A tryptophan, followed directly by a proline and an arginine, marks a loop in the binding site of the target, an acyl-CoA thioesterase from Planctomycetota. The binder is a 63-residue miniprotein. All structures and binding effects described here are predicted by computation, and none is measured.

Target sequence: MTTTFITRRRVEFCETDLAGIVHFANFYRYMEQAEHEWFRSLGLKIHGTLPDGTVFGWPRVAASCSFRSPARYDDEIEVRVTVLRLTPRSLTTSYDFLLDKTVLATGEMKTAYCLIPIGGHLRSTDIPNEYAERLGEGTVQ

Starting binder sequence: GPYDRDFKIVLAPDDGDLDFKTAKRNALKSAREVAKKNGIPLEEVLKVVEVVFSFWAYLMKNS

A model of the two together, with the target as the first chain:
């Protein structure tokens, strides 16, 4: 597996609890931030409108994180994004959270490309070629 | 170590219609399982669900 994208995040006070440790939920916010930065670097949107006016998005269908060591205020965390799997309709990514040489946590997100009908269910559909090409060729097969 | 914890939240399959009410129910079921398995108060795990599920809520409200 080759790291697809790397970003960094410095922990702020509002992300820590009374023990001075980043709450679990903030690692999921860090994953979202990394995903969105990665999409931007590829010129891709997480949400938008197709030329025919149809709305699309990439909702999460599964998420996990294994927490091993705490992060604390003012730590600068390196977030390494890796594409684990790209199917015709979904993307699975992993997120390694590092402080210096220590892996603090490892996360995984599965998102699906969906069309968003007015007043209805999200409907998964095939990932457009532009997205598939930019997200995934040369990743693990 | 004493900090080792594994959280897994499942919302929906990645194919077909993705139903908001079902995804919410699945997320809450996952949260209860995570809380029990890791010995963590449910309300702390629900903070994770809020983050993971927030984009669903946004997409459904703004489409």
């Amino acid at each position: 597996m080759t790291t697809t994208f790397i970003t960094r995040r410095r922990v702020e006070f509002c992300e820590t609890d009374l023990a001075g440790i980043v709450h679990f939920a903030n690692f999921y916010r860090y994953m979202e931030q990394a995903e969105h930065e990665w999409f931007r670097s590829l010129g891709l949107k997480i949400h938008g409108t197709l030329p025919d006016g149809t709305v699309f998005g990439w909702p999460r269908v599964a998420a996990s994180c294994s927490f091993r060591s705490p992060a604390r205020y003012d730590d600068e965390i390196e977030v390494r994004v890796t594409v684990l799997r790209l199917t015709p309709r979904s993307l699975t990514t992993s997120y390694d959270f590092l402080l210096d040489k220590t892996v603090l946590a490892t996360g995984e997100m599965k998102t699906a490309y969906c069309l968003i009908p007015i007043g209805g269910h999200l409907r998964s559909t095939d990932i457009p070629n532009e997205y598939a090409e930019r997200l995934g060729e040369g990743t693990v097969q | 170590g004493p900090y080792d914890r594994d959280f897994k939240i499942v919302l929906a399959p990645d194919d077909g219609d993705l139903d908001f009410k079902t995804a919410k129910r699945n997320a809450l079921k996952s949260a209860r399982e995570v809380a029990k398995k890791n010995g963590i108060p449910l309300e702390e795990v629900l903070k994770v669900v809020e983050v993971v599920f927030s984009f669903w809520a946004y997409l459904m409200k703004n489409s």

The binder's first strand pairs with the target's backbone from A63 to F67, and the loop that follows reaches target V61, K110 and L122. The binder's second helix lies across target F24, Y28 and the loop containing that tryptophan, W58. Each trial makes replacements in the incumbent, the best binder so far, and is compared with it.

The first trial, D15N/D19P, leaves predicted affinity about the same. Binder D15 only grazes target R89 and S124, and the neutral asparagine still grazes S124. Proline gives up a marginal contact with target H121. Both positions are peripheral, which may explain the tolerance, and the starting design remains the incumbent.

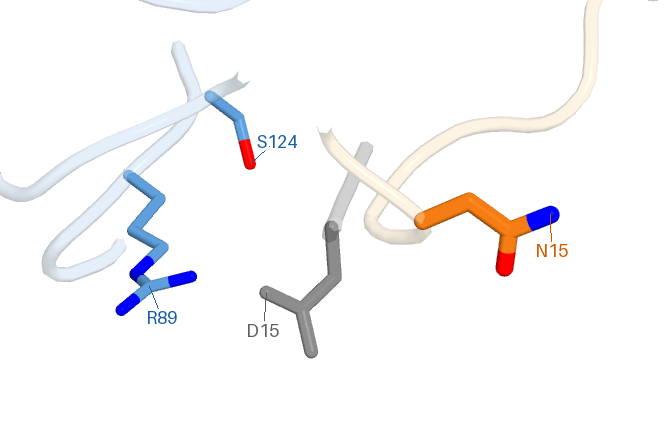
D15N near target R89 and S124, with the old side chain in gray, the new one in orange and target residues in blue. Each close-up shows one of several predicted models, with close polar atoms joined by dashes; a bond that most other predictions lack is treated as absent in the text.

Trial 2, F55E/Y58W, is predicted to bind about as well and is not retained. Binder F55 rests against target I46, H47, W58 and P59. Glutamate instead touches G57 and W58 and hydrogen bonds to the W58 backbone, perhaps offsetting the lost nonpolar contact. The binder's new tryptophan meets target H47, as its tyrosine did.

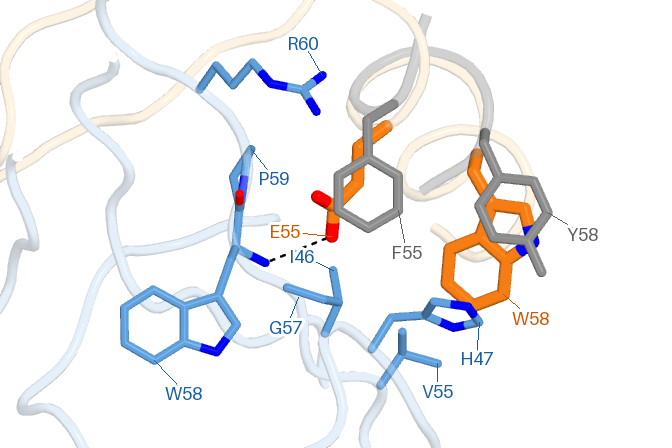
F55E/Y58W beside target I46, H47 and the stretch from G57 to R60.

With I40W/F55L in trial 3, the modelled interface deteriorates, so the incumbent stands. Leucine keeps target W58 and P59 but no longer reaches I46 or H47, and binder D14 loses its hydrogen bond to target S90. Tryptophan touches target F24, as isoleucine did. Since the previous trial tolerates losing the binder's F55 ring, the added bulk at position 40 is a plausible, though unisolated, cause.

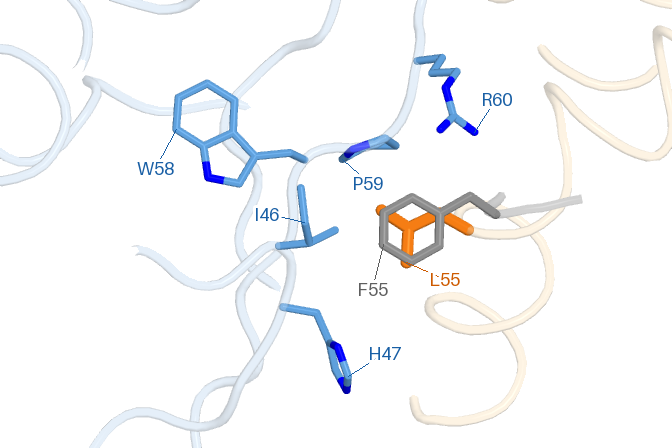
F55L with target I46, H47, W58, P59 and R60.

Trial 4 introduces V10I/G16S/D19F, with no appreciable change in predicted binding. Serine loses the backbone hydrogen bond that binder G16 makes with target S124, while phenylalanine gains contact with target H121. Binder position 10 stays at the margin of target V61 and A62. The gain and loss may cancel, and none of the three is kept.

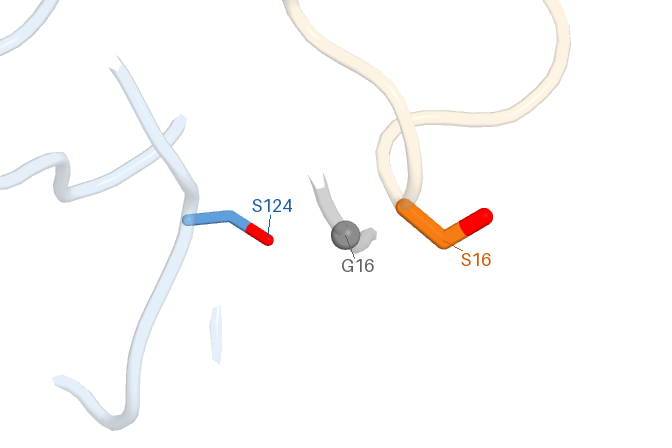
G16S next to target S124.

In trial 5, D4E/L18Y/V48I is predicted to strengthen binding. Tyrosine preserves the contacts of binder L18 with target C114, L122 and S124, including the backbone bond to L122, and its larger ring also reaches V61. Isoleucine offers more nonpolar surface to the same target residues as valine, F24, A25 and Y28, while glutamate lets go of target R68. Better filling at positions 18 and 48 could explain the gain, although their shares cannot be separated. This design becomes the incumbent.

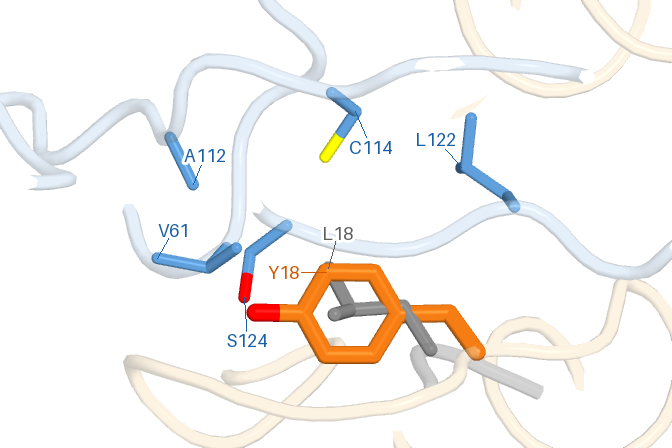
L18Y among target V61, A112, C114, L122 and S124.

Predicted affinity is much lower in trial 6, F7M/I9E, which is discarded. Methionine retains the contacts of binder F7 with target F24 and F67, though a backbone hydrogen bond to Y28 disappears. Glutamate retains the backbone pairing of I9 with target A63. These modest changes do not explain so large a loss; one possibility is that the new charge at position 9 sits poorly between the binder's strand and helix.

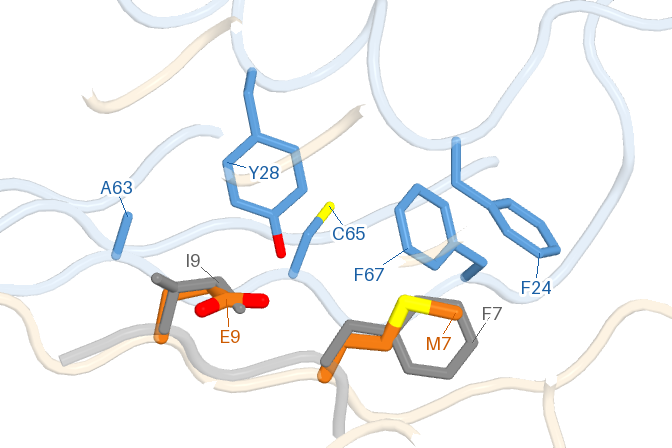
F7M/I9E with target F24, Y28, A63, C65 and F67.

Trial 7, Y3R/L11I, makes little difference to predicted binding, and the incumbent is unchanged. Neither tyrosine nor arginine at binder position 3 holds the target consistently. Isoleucine keeps both the backbone and side-chain contacts of L11 with target V61 and adds one with R60, so either branched nonpolar residue appears to serve.

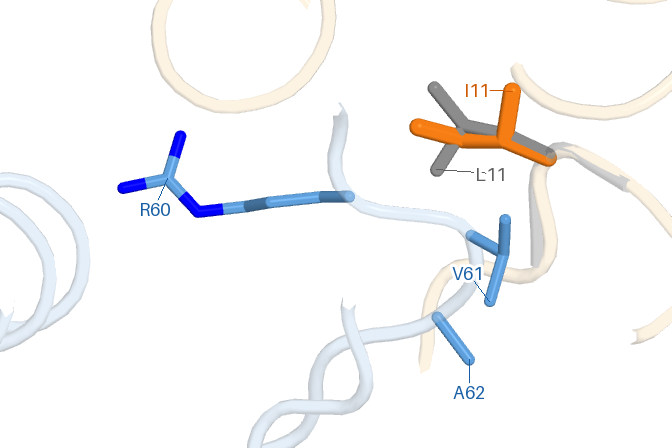
L11I beside target R60, V61 and A62.

Trial 8 combines F7M/L59M and is predicted to stabilize the complex. Binder M7 now preserves the contacts of phenylalanine, including the backbone bond to target Y28. At binder position 59, methionine exchanges target P59 for V55 and G57 while keeping I116, as a longer, flexible side chain can. Neither replacement can be credited alone, but the tolerance of M7 points to I9E as the likely liability in trial 6. Both methionines pass into the new incumbent.

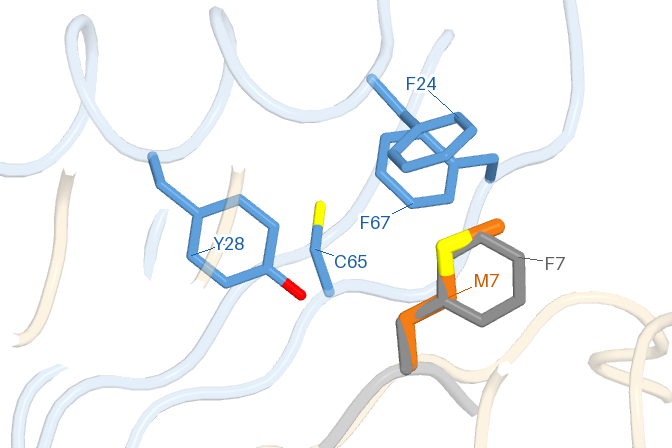
F7M with target F24, Y28, C65 and F67.

The Y3H/P13L variant of trial 9 is predicted to bind worse and is set aside. Binder Y3 and P13 only brush target R68 and V61, respectively, and their replacements make no lasting contact. Binder D14 also lies less closely against target K110, suggesting that the rigid proline may help position its neighbor.

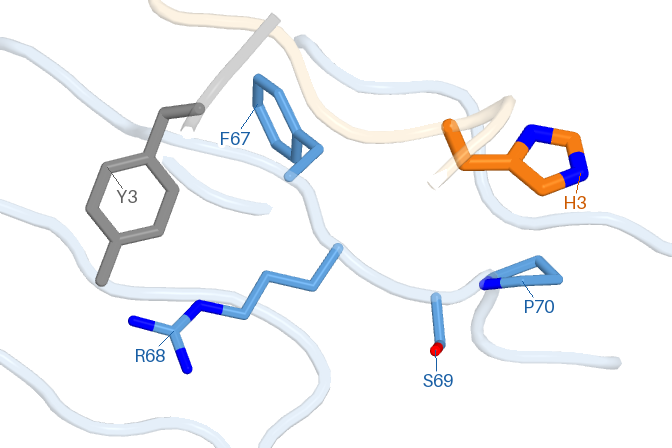
Y3H near target F67 to P70, with the old binder laid onto the new pose.

In trial 10, A12E/V52L is predicted to weaken binding, leaving the incumbent in place. Glutamate keeps alanine's contacts with target V61. Leucine, however, leaves target Y28 and R60, the partners of binder V52, for A63 and M109. The binder's loop also loses its backbone bonds to target L122 and S124, so either larger side chain may be disturbing the fit.

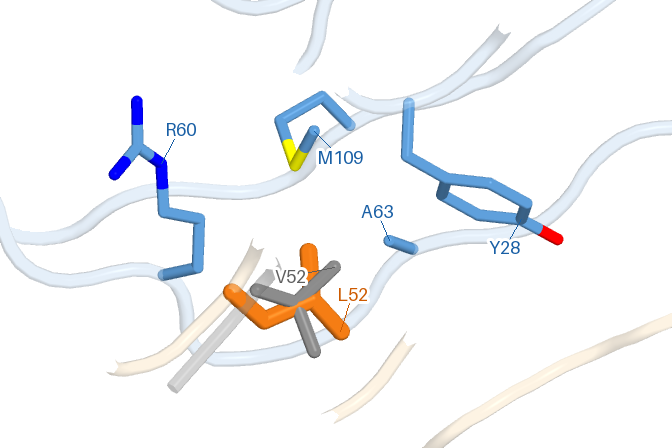
V52L among target Y28, R60, A63 and M109.

Trial 11, V52I/F55L, leaves the modelled interface about as good as before and is not adopted. Isoleucine, branched near the backbone like valine, keeps target Y28 and R60 and adds A63. Leucine retains only target W58 from the broad patch under binder F55. That patch again seems dispensable, unless the isoleucine compensates.

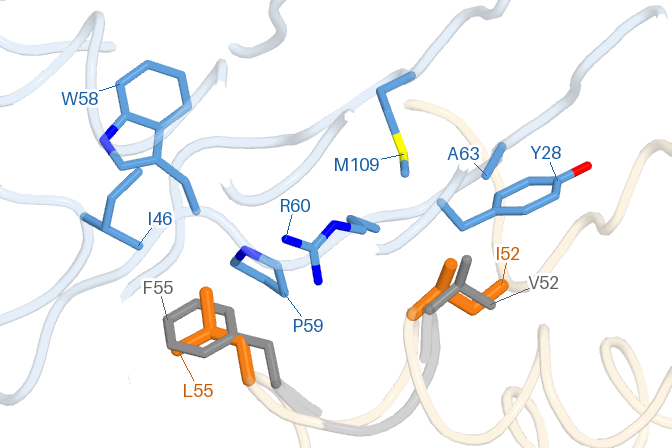
F55L/V52I with target Y28, I46, W58, P59, R60, A63 and M109.

D14M/V51G, in trial 12, is predicted to destabilize the complex severely and is dropped. Methionine loses the salt bridge and all steady contact of binder D14 with target K110. Glycine removes the side chain with which binder V51 meets target Y28 and R29, and it also favors helices poorly. The loop's backbone bonds to target L122 and S124 vanish too, so the damage may arise in both regions.

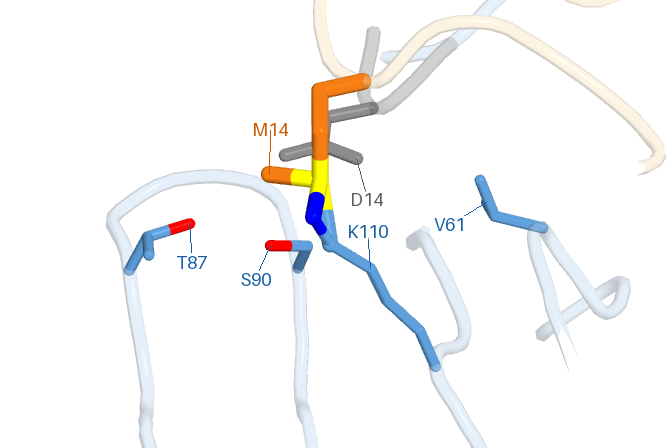
D14M near target V61, T87, S90 and K110.

Trial 13 tests M7E/D15N, and predicted affinity falls sharply. Glutamate hydrogen bonds to target Y28 and still touches F67, but loses methionine's contact with F24. Asparagine makes no persistent contact. Because D15N is tolerated in the first trial, the likelier cause is a charge placed among the target's aromatic rings. The incumbent stays.

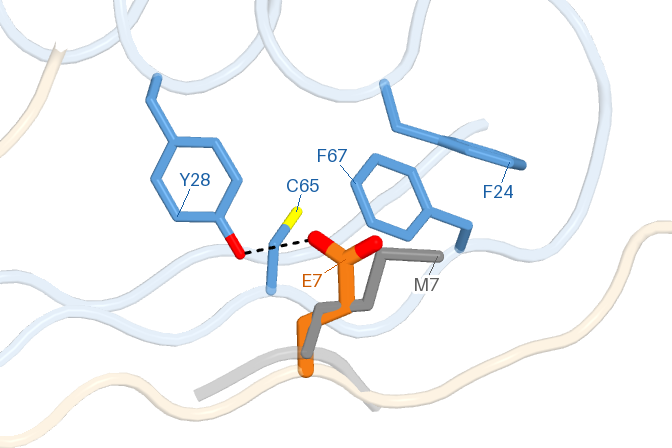
M7E with target F24, Y28, C65 and F67.

The modelled interface deteriorates with D14E/D15P in trial 14, and neither replacement is kept. Glutamate has the same charge as binder D14 but loses its contact and salt bridge with target K110. Proline only skims target S124. The longer acid may fit poorly, or proline may reshape the loop; conserving charge does not guarantee conserving a contact.

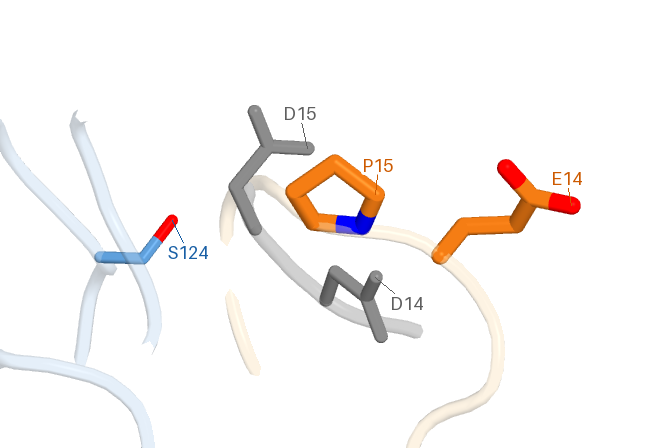
D14E/D15P near target S124, with the old binder laid onto the new pose.

For trial 15, Y3R/D6V, predicted binding is essentially unchanged, as is the incumbent. Valine replaces the hydrogen bond from binder D6 to target S66 with simple contact, and binder E4 takes over hydrogen bonding to that serine, which may compensate. Position 3 remains marginal, grazing target F67 instead of R68.

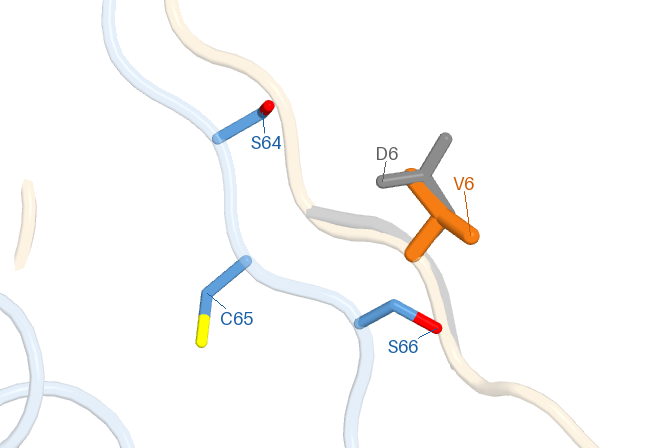
D6V beside target S64, C65 and S66.

Trial 16, M7A/V52A, is predicted to bind far worse and is not carried forward. Binder A7 keeps the backbone bonds to target Y28 and C65 but cannot reach F24 or F67. Binder A52 loses target Y28 and scarcely meets R60. Together the truncations probably leave the aromatic surface poorly covered, a loss that backbone pairing does not make up.

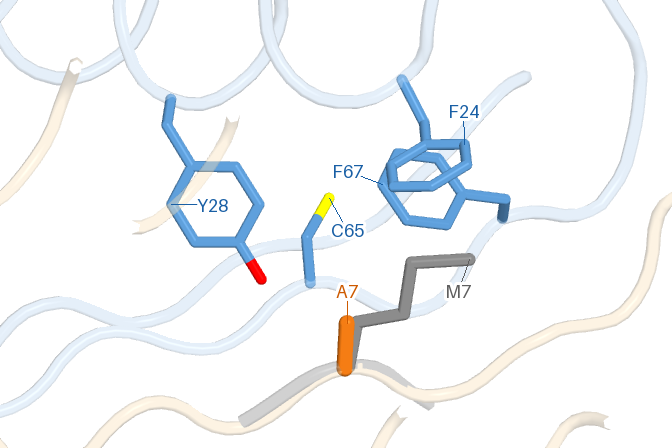
M7A with target F24, Y28, C65 and F67.

With R5K/W56F in trial 17, predicted affinity is higher. Lysine keeps the backbone bond to target F67 and adds contact with F24, while binder Y3 settles against target F24, F67 and S69. Phenylalanine retains the contacts of binder W56 with target P59 and L122 but cannot donate its hydrogen bond to the R60 backbone. The gain may come from a better seated N-terminus or from the smaller ring, and the pair enters the incumbent.

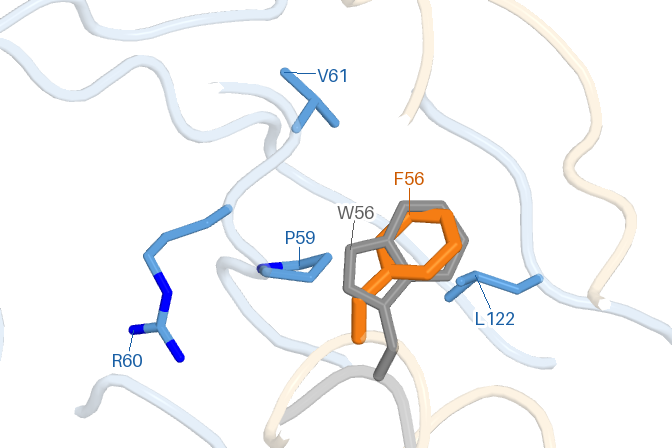
W56F among target P59, R60, V61 and L122.

Trial 18, D14P/F55Q, is predicted to neither strengthen nor weaken binding appreciably, and is not retained. Proline gives up target S90 and the salt bridge to K110, yet still lies against that lysine, unlike the methionine and glutamate tried earlier. A compact side chain may therefore matter more than charge at binder position 14. Glutamine keeps only target P59, consistent with the tolerance of position 55.

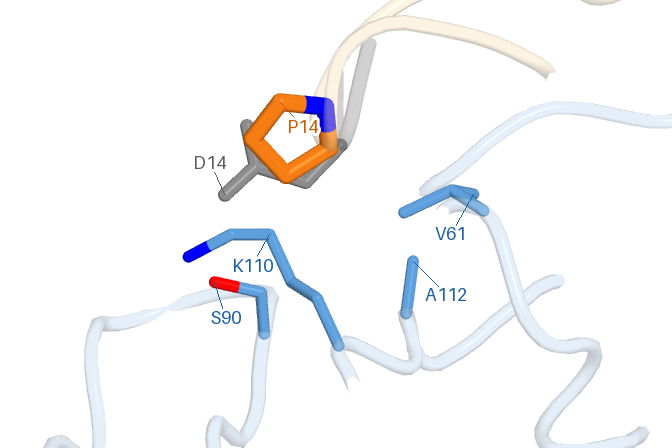
D14P near target V61, S90, K110 and A112.

The best design overall is that of trial 17. It carries D4E/R5K/F7M/L18Y/V48I/W56F/L59M and is predicted to bind far better than the starting design, with a confidently modelled interface.

Final binder sequence: GPYEKDMKIVLAPDDGDYDFKTAKRNALKSAREVAKKNGIPLEEVLKIVEVVFSFFAYMMKNS

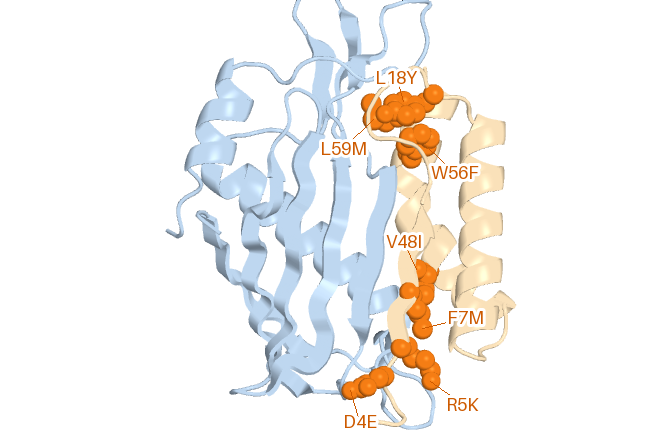
The final complex, with the target in pale blue, the binder in pale orange and side chains that differ from the start as orange spheres.

For this target, the predictions favor a binder that pairs its backbone with target V61, A63, C65 and F67, and with L122 and S124, and covers the neighboring nonpolar surface. Binder position 7 calls for a large nonpolar side chain, methionine or phenylalanine, against target F24 and F67. Around target Y28, the favored binder residues are isoleucine at 48, valine at 51, and valine or isoleucine at 52. Tyrosine at 18, phenylalanine at 56 and methionine at 59 suit the surface formed by target P59, V61, C114, I116 and L122, although each arrives with other replacements, as does lysine at 5. Position 14 appears to need a compact residue beside target K110, whereas positions 6, 19 and 55 accept varied chemistry.

Judged from replacements made in combination, the predictions disfavor acidic residues at binder positions 7 and 9, truncation at 7, 51 or 52, and long side chains at 14. Tryptophan at 40, leucine at 52 and loss of the proline at 13 also warrant caution.